The binder, a nanobody, covered a patch on a bacterial HEPN domain-containing protein where helices bearing arginines, histidines and aromatic side chains met a polar loop. All structures were computed, and every gain or loss in binding came from prediction, not experiment.

Target sequence: MALTPEQKELAKHRFERAKTTLNEAIDEVSRRNFRLAVNRAYYSVFYAMRAFLATVNKDSSKHSGVMSLFNQHFIKTGIVSEISFKSVQALMDLRHEGDYQDFAKITEEEAKGAVETAKIVITMLKETFEKIKES

Starting nanobody sequence: ELQLVESGGGLVQAGGSLTVSCAASGSIIGMGLMGWSRQAPGKERELVAEIYRDGVTYYADTVKGRFTISRDNAKNTLYLQMNSLKPEDTAMYYCAASLDEGKVMDEWPYWGQGTQVTVSG

This is the structural model for those sequences.
């Protein structure tokens, strides 16, 4: 099914936001802002998932809804690998710990790992995203 | 701080048209994302339409092709033009906004009190 111009525009908008957010995460590791780096790493992937949802005109008012729709439309269908989705879930858990626990310490190793995970996931999603736009 | 006030709701016949408006108490230029949601009795609130600062839009499948969202930054007003109305469109319609365009609806900080739209027939 071909994407409408509106779906392409929204998907492109969201995926560009995902890429800039990943760059922010990388920068925050360099600045040793590890909690913020994890936050931005998670959100880079989250925005990419919402870009994918735009291609099937879906959305959700909740983070868990976005995850569920992404799984339904892209993971269970085999369009995106299940390994990528497990990495996203782990990143979400780490972000939750950092955002909601005032005294939680995010180590440098955890922040670097989160950013590296986000890089890998974004790279794989970008390849798939381009294939979806071509169909 | 920023206050949103909806107006323009009412009773309309099926097949008819209605425009609801959302007046903001201040500048909306800085809002990365604005939108409309609706809630019918006994149902969960659902996102109807979004508009980003750059004019990019999203419409729920249930309204796509019938509803048009727009924002007028000079008047600090958000609009939803609703055409070909159906009884299923009957709901309280809420205006909402977020500075951060990445937030999902449940995270948006600014909400109006709603305007009732009732579609008969």
């Amino acid at each position: 099914m071909a994407l409408t111009p509106e779906q392409k525009e929204l998907a492109k908008h969201r995926f560009e936001r995902a890429k800039t957010t990943l760059n922010e995460a990388i920068d925050e590791v360099s600045r040793r802002n590890f909690r913020l780096a994890v936050n931005r790493a998670y959100y880079s992937v989250f925005y990419a998932m919402r870009a994918f949802l735009a291609t099937v005109n879906k959305d959700s008012s909740k983070h868990s809804g976005v995850m569920s729709l992404f799984n339904q439309h892209f993971i269970k269908t085999g369009i995106v690998s299940e390994i990528s989705f497990k990495s996203v879930q782990a990143l979400m858990d780490l972000r939750h710990e950092g955002d909601y626990q005032d005294f939680a310490k995010i180590t440098e190793e955890e922040a670097k790992g989160a950013v590296e995970t986000a890089k890998i996931v974004i790279t794989m999603l970008k390849e798939t995203f381009e294939k979806i736009k071509e169909s | 701080e920023l206050q949103l006030v909806e107006s323009g709701g009412g009773l309309v016949q099926a097949g008819g048209s209605l425009t609801v408006s959302c007046a903001a108490s201040g500048s909306i230029i800085g809002m990365g994302l604005m939108g409309w949601s609706r809630q019918a009795p006994g149902k969960e609130r659902e996102l109807v339409a979004e508009i980003y600062r750059d004019g990019v839009t999203y419409y729920a499948d249930t309204v796509k092709g019938r509803f048009t969202i727009s924002r007028d930054n000079a008047k600090n007003t958000l609009y939803l033009q609703m055409n070909s109305l159906k009884p299923e469109d009957t709901a309280m319609y809420y205006c909402a906004a977020s500075l951060d365009e990445g937030k999902v609806m449940d995270e948006w900080p600014y909400w109006g009190q709603g305007t009732q739209v009732t579609v008969s027939g």

Residues were numbered sequentially along each chain, not by an antibody scheme. The binder's CDR2 lay against target helix residues E9, L10, H13 and R14 and reached the target loop spanning N57 to K62. CDR3 met the far end of that loop and nearby helical residues. Each trial was built on, and compared with, the best variant so far, called the working design.

Trial 1 made the swap Y58F in CDR2, where the tyrosine rested against target L10, N57 and D59. Predicted affinity was essentially unchanged, and the swap was not kept. The phenylalanine held the same contacts and also touched target K58, suggesting that the hydroxyl contributed little.

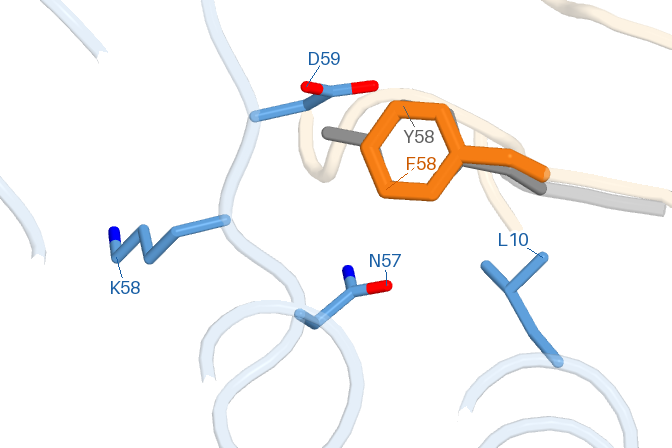
Y58F is shown with target L10, N57, K58 and D59, with the old side chain in gray, the new one in orange and target residues in blue. In every panel, a dashed line is a polar contact in that particular model; the description keeps to bonds found in a majority of the models.

Trial 2 tested Y52E, replacing a CDR2 tyrosine that lay against target L10 and H13 and hydrogen-bonded to R14. Predicted affinity fell sharply, so the tyrosine stayed. The variant could not be placed reliably on the target. A short, charged side chain was probably a poor substitute for a ring covering leucine and histidine.

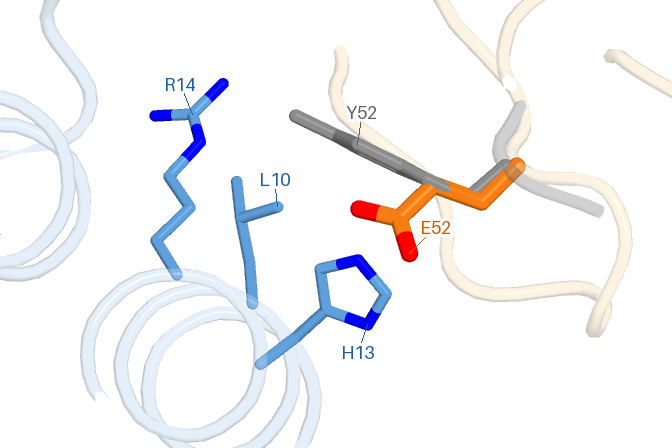
Y52E is overlaid on the earlier design's pose, beside target L10, H13 and R14.

Trial 3 introduced G102D in CDR3, where the glycine only grazed target R17, F46, Y47 and R50. The swap was predicted to be neutral and was set aside. The aspartate formed a salt bridge with target R40 and met Y43 and Y47, while the backbone of binder E101 bonded to target Y47. Losses may have offset these gains: binder D100, Y59 and E101 gave up, respectively, a salt bridge to target R17, a backbone bond to N57 and packing against H13.

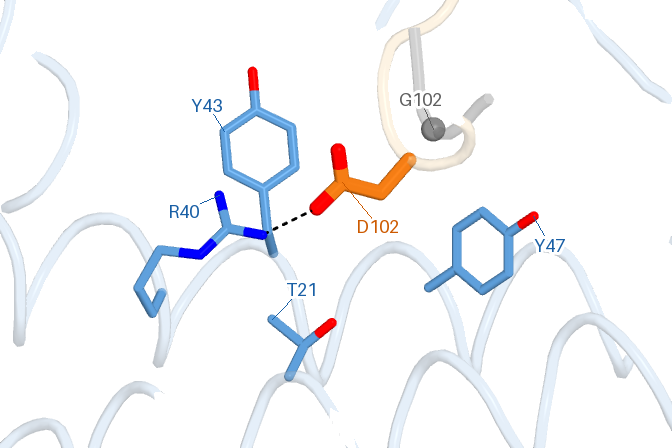
G102D is shown with target T21, R40, Y43 and Y47.

Trial 4 combined Y58K, at the ring contacting target L10, N57 and D59, with K103W, at a CDR3 lysine that brushed target R50. By the model, this variant was far less likely to bind, and it was dropped. No reliable pose emerged. Losing the ring and placing a positive charge near target K58 might have been costly, but the bulky tryptophan could equally have been responsible.

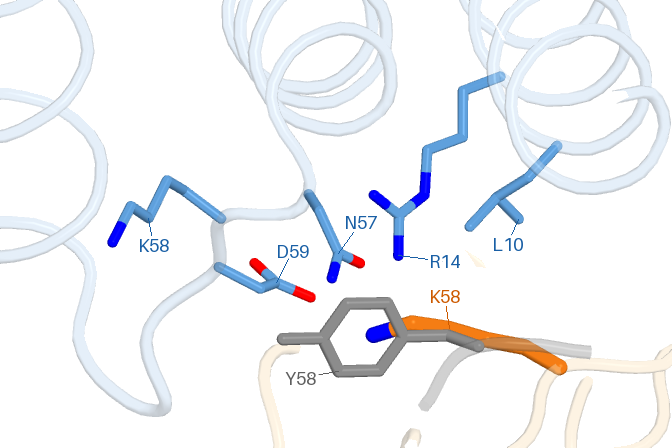
Y58K is shown with target L10, R14, N57, K58 and D59.

Trial 5 applied G102Q to the glycine lying loosely by target R17, F46, Y47 and R50. The variant was level with the working design by the score and was not adopted. The glutamine packed against target R17 and Y47 and hydrogen-bonded to T21 and R40, and binder Y52 and E101 gained bonds to target Y47. Binder D100 again lost its salt bridge to target R17, possibly cancelling the benefit.

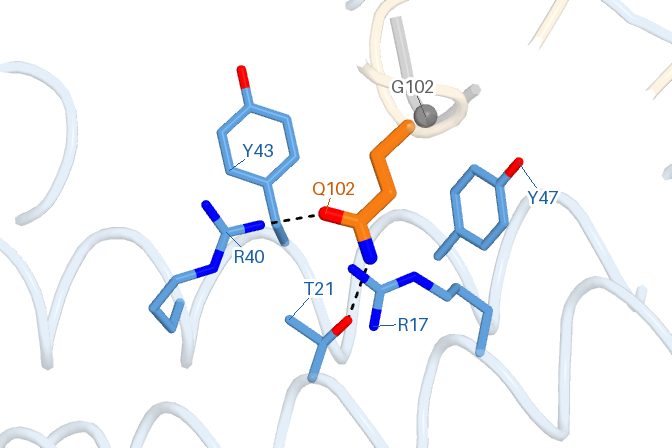
G102Q is shown with target R17, T21, R40, Y43 and Y47.

In trial 6, D54E lengthened a CDR2 aspartate that hydrogen-bonded to target H13. Predicted affinity rose, and the swap entered the working design. The glutamate packed against H13 in place of the hydrogen bond. Because the charge was unchanged, the extra methylene plausibly allowed a better fit against the histidine ring.

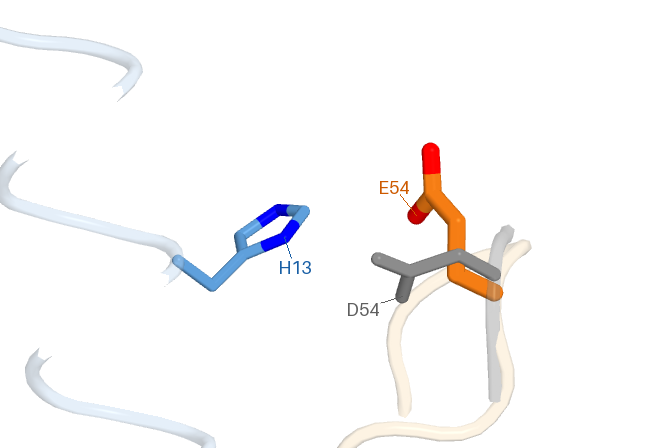
D54E is shown with target H13.

Trial 7 made V56I at a CDR2 valine in contact with target E9 and L10. The variant was superior by the score and became the working design. Isoleucine retained those neighbors and reached target H13, so the gain probably came from fuller nonpolar coverage of the helix.

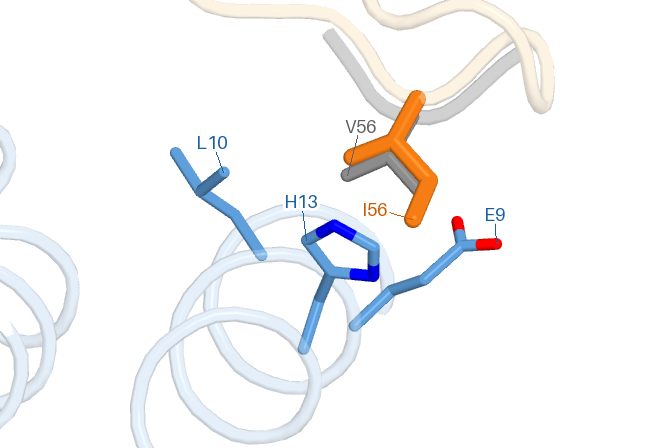
V56I is shown with target E9, L10 and H13.

Trial 8 paired Y52F with E101L. The tyrosine touched target L10 and H13 and bonded to R14, while the CDR3 glutamate bonded to target H13 and lay against H13 and R17. The pair was predicted to be strongly deleterious and was rejected. Phenylalanine kept the packing but lost the R14 bond, and leucine retained only R17. New polar links from binder E44 to target K62 and from binder Y58 to the target D59 backbone did not compensate. The lost hydrogen bonds were a likely cause, although neither swap was tested alone.

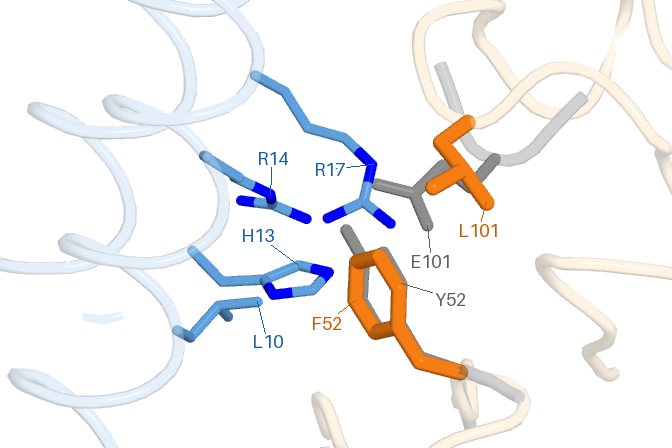
Y52F and E101L are shown with target L10, H13, R14 and R17.

Trial 9 tested R53K at a CDR2 arginine with no persistent target contact. Predicted affinity held steady, and the arginine was retained. The lysine likewise found no lasting partner, consistent with a conservative change outside the contact surface.

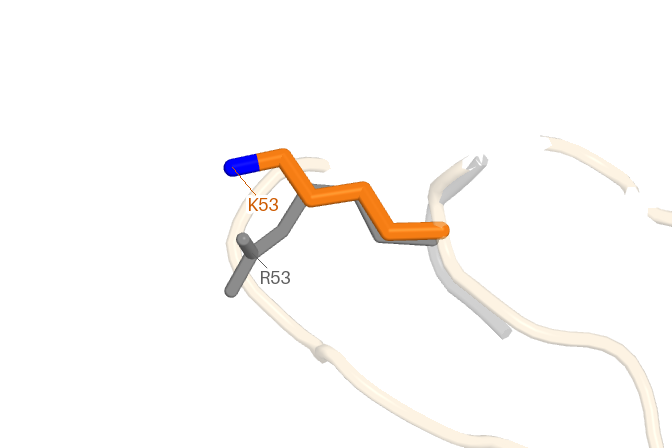
R53K is shown with no target residue near enough to draw.

Trial 10 joined E101L to D106W in CDR3. The glutamate engaged target H13 and R17; the aspartate lay against target S61 and K62 and bonded to S61 through both backbone and side chain. The result was far inferior by the score, and neither swap was kept. The model gave no dependable pose, so contacts could not explain the result. Lost polar bonds or crowding of the target loop by tryptophan were both possible.

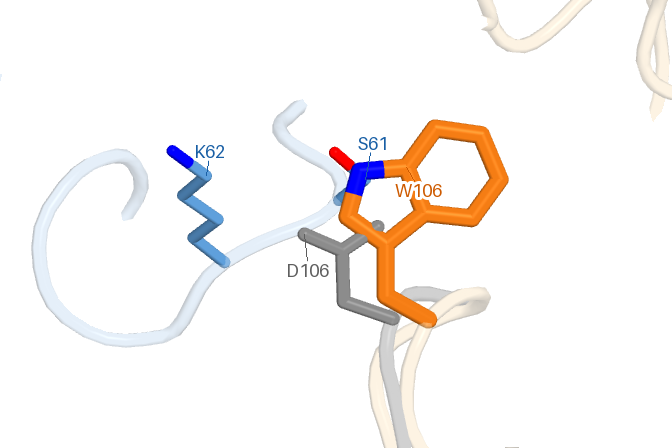
D106W is shown with target S61 and K62.

Trial 11 combined D100A and G102M in CDR3. In the current working design, the aspartate only skimmed target Y47, and the glycine lightly touched target F46, Y47 and R50. By the model, binding was about as likely as before, and the working design stood. Alanine made no stable contact, whereas methionine settled against target T21, Y43 and Y47. Binder E101 added contacts with target Y47, and binder Y58 bonded to the target D59 backbone. Filling this space again appeared to offer little, though the swaps could have offset each other.

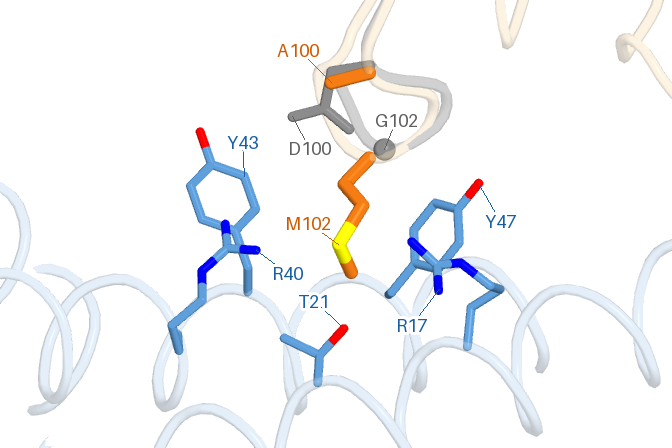
D100A and G102M are shown with target R17, T21, R40, Y43 and Y47.

Trial 12 made I29S and L33I in CDR1, where neither residue touched the target consistently. Together they were predicted to be beneficial, and both were carried forward. The new residues also lacked lasting contacts, leaving the gain unexplained. An indirect effect on loop shape was conceivable, but neither swap could be credited separately.

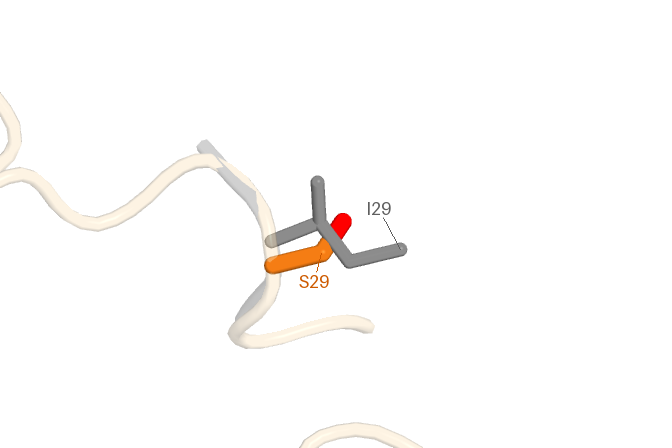
I29S is shown with no target residue within drawing range.

In trial 13, D100E extended an aspartate that, in the updated working design, formed a salt bridge with target R17. Predicted affinity scarcely moved, and the swap was left out. The glutamate paired with target R40 instead and bonded to Y47, while the binder G102 backbone bonded to target R50. Trading one arginine partner for another seemed an even exchange.

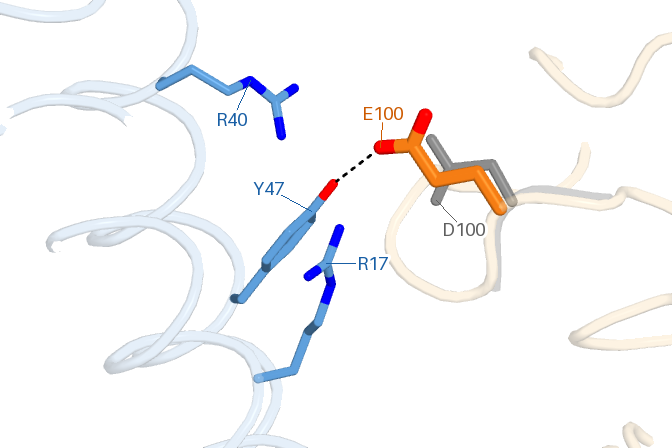
D100E is shown with target R17, R40 and Y47.

Trial 14 coupled Y58H with D106N. The tyrosine spanned target L10, N57, K58 and D59, and the aspartate bonded to target S61 and touched K62. Predicted affinity fell steeply, and both swaps were discarded. Histidine kept L10 and bonded to N57 but no longer covered K58 or D59; asparagine held S61 but left K62. Binder L47, Y59 and D61 also lost their respective contacts with target D59, N57 and K58. This suggested a looser hold on the target loop, to which either swap could have contributed.

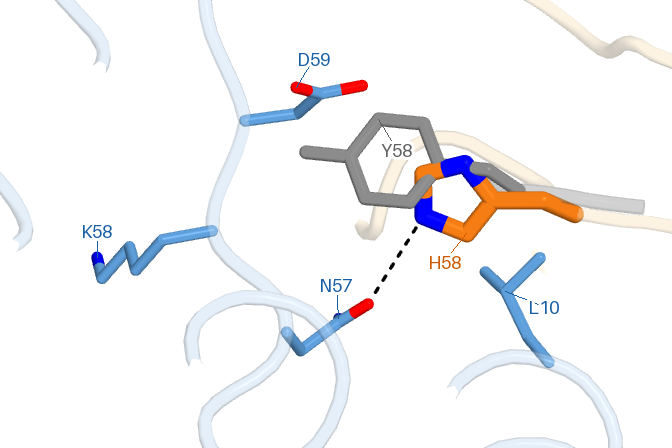
Y58H is shown with target L10, N57, K58 and D59.

Trial 15 introduced V104H at a CDR3 valine nestled among target F46, S61 and K62. The model rated the variant much less likely to bind, so valine remained. Histidine additionally reached target R50 and H63 and bonded to the S60 and S61 backbone, and binder G102 and E107 gained bonds to target Y47 and Y43. However, binder D106 lost its side-chain bond to target S61, and binder E54 left target H13. The larger, polar ring may have disturbed a site suited to a compact nonpolar group.

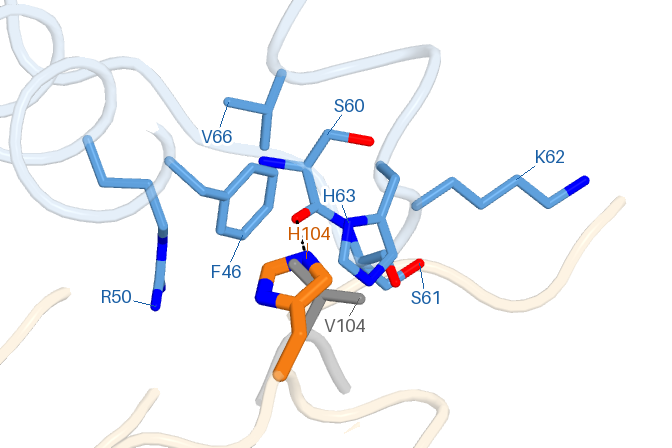
V104H is shown with target F46, R50, S60, S61, K62, H63 and V66.

Trial 16 tested I56D at the isoleucine covering target E9, L10 and H13. The swap was predicted to be highly deleterious and was not retained. Aspartate still touched E9 and L10 but lost H13, while binder E107 gained packing against target H63. Repulsion from the nearby E9 carboxylate, along with reduced nonpolar contact, was the likely reason.

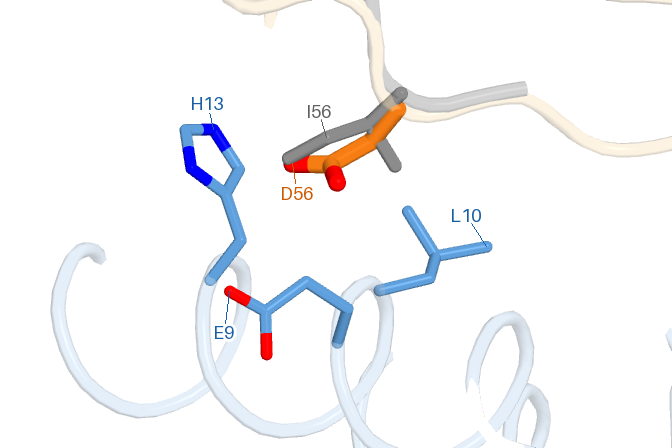
I56D is shown with target E9, L10 and H13.

The best design overall came from trial 12 and carried I29S, L33I, D54E and V56I. It was far superior to the start by the score, and its interface was modelled with confidence.

Final nanobody sequence: ELQLVESGGGLVQAGGSLTVSCAASGSISGMGIMGWSRQAPGKERELVAEIYREGITYYADTVKGRFTISRDNAKNTLYLQMNSLKPEDTAMYYCAASLDEGKVMDEWPYWGQGTQVTVSG

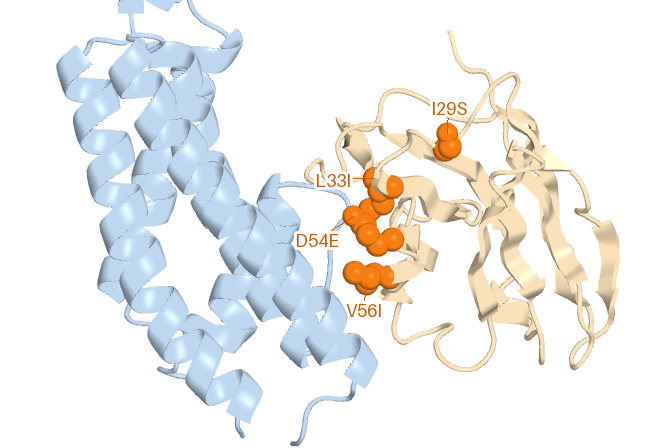
The whole final complex is shown with the target in pale blue, the binder in pale orange and side chains differing from the start as orange spheres.

Taken together, the predictions favored a CDR2 that closely covered target E9 to R14: tyrosine at binder position 52, glutamate over aspartate at 54, isoleucine at 56, and tyrosine or phenylalanine at 58 to span helix and loop. In CDR3 they favored compact, nonpolar V104. They also supported keeping binder E101 against target H13 and R17, and binder D106 against target S61, although these were changed only in paired swaps. The CDR1 pair S29 and I33 was preferred despite making no steady contact. Salt bridges from binder E50 to target R14 and R50, and from binder D61 to target K58, were present in the final design but were never tested directly.

The predictions disfavored an acid at binder position 52 or 56, histidine at 104, and the combinations that placed lysine or histidine at 58. Binder positions 53, 100 and 102 tolerated the swaps tried without benefit, and added contacts alone did not reliably raise predicted affinity.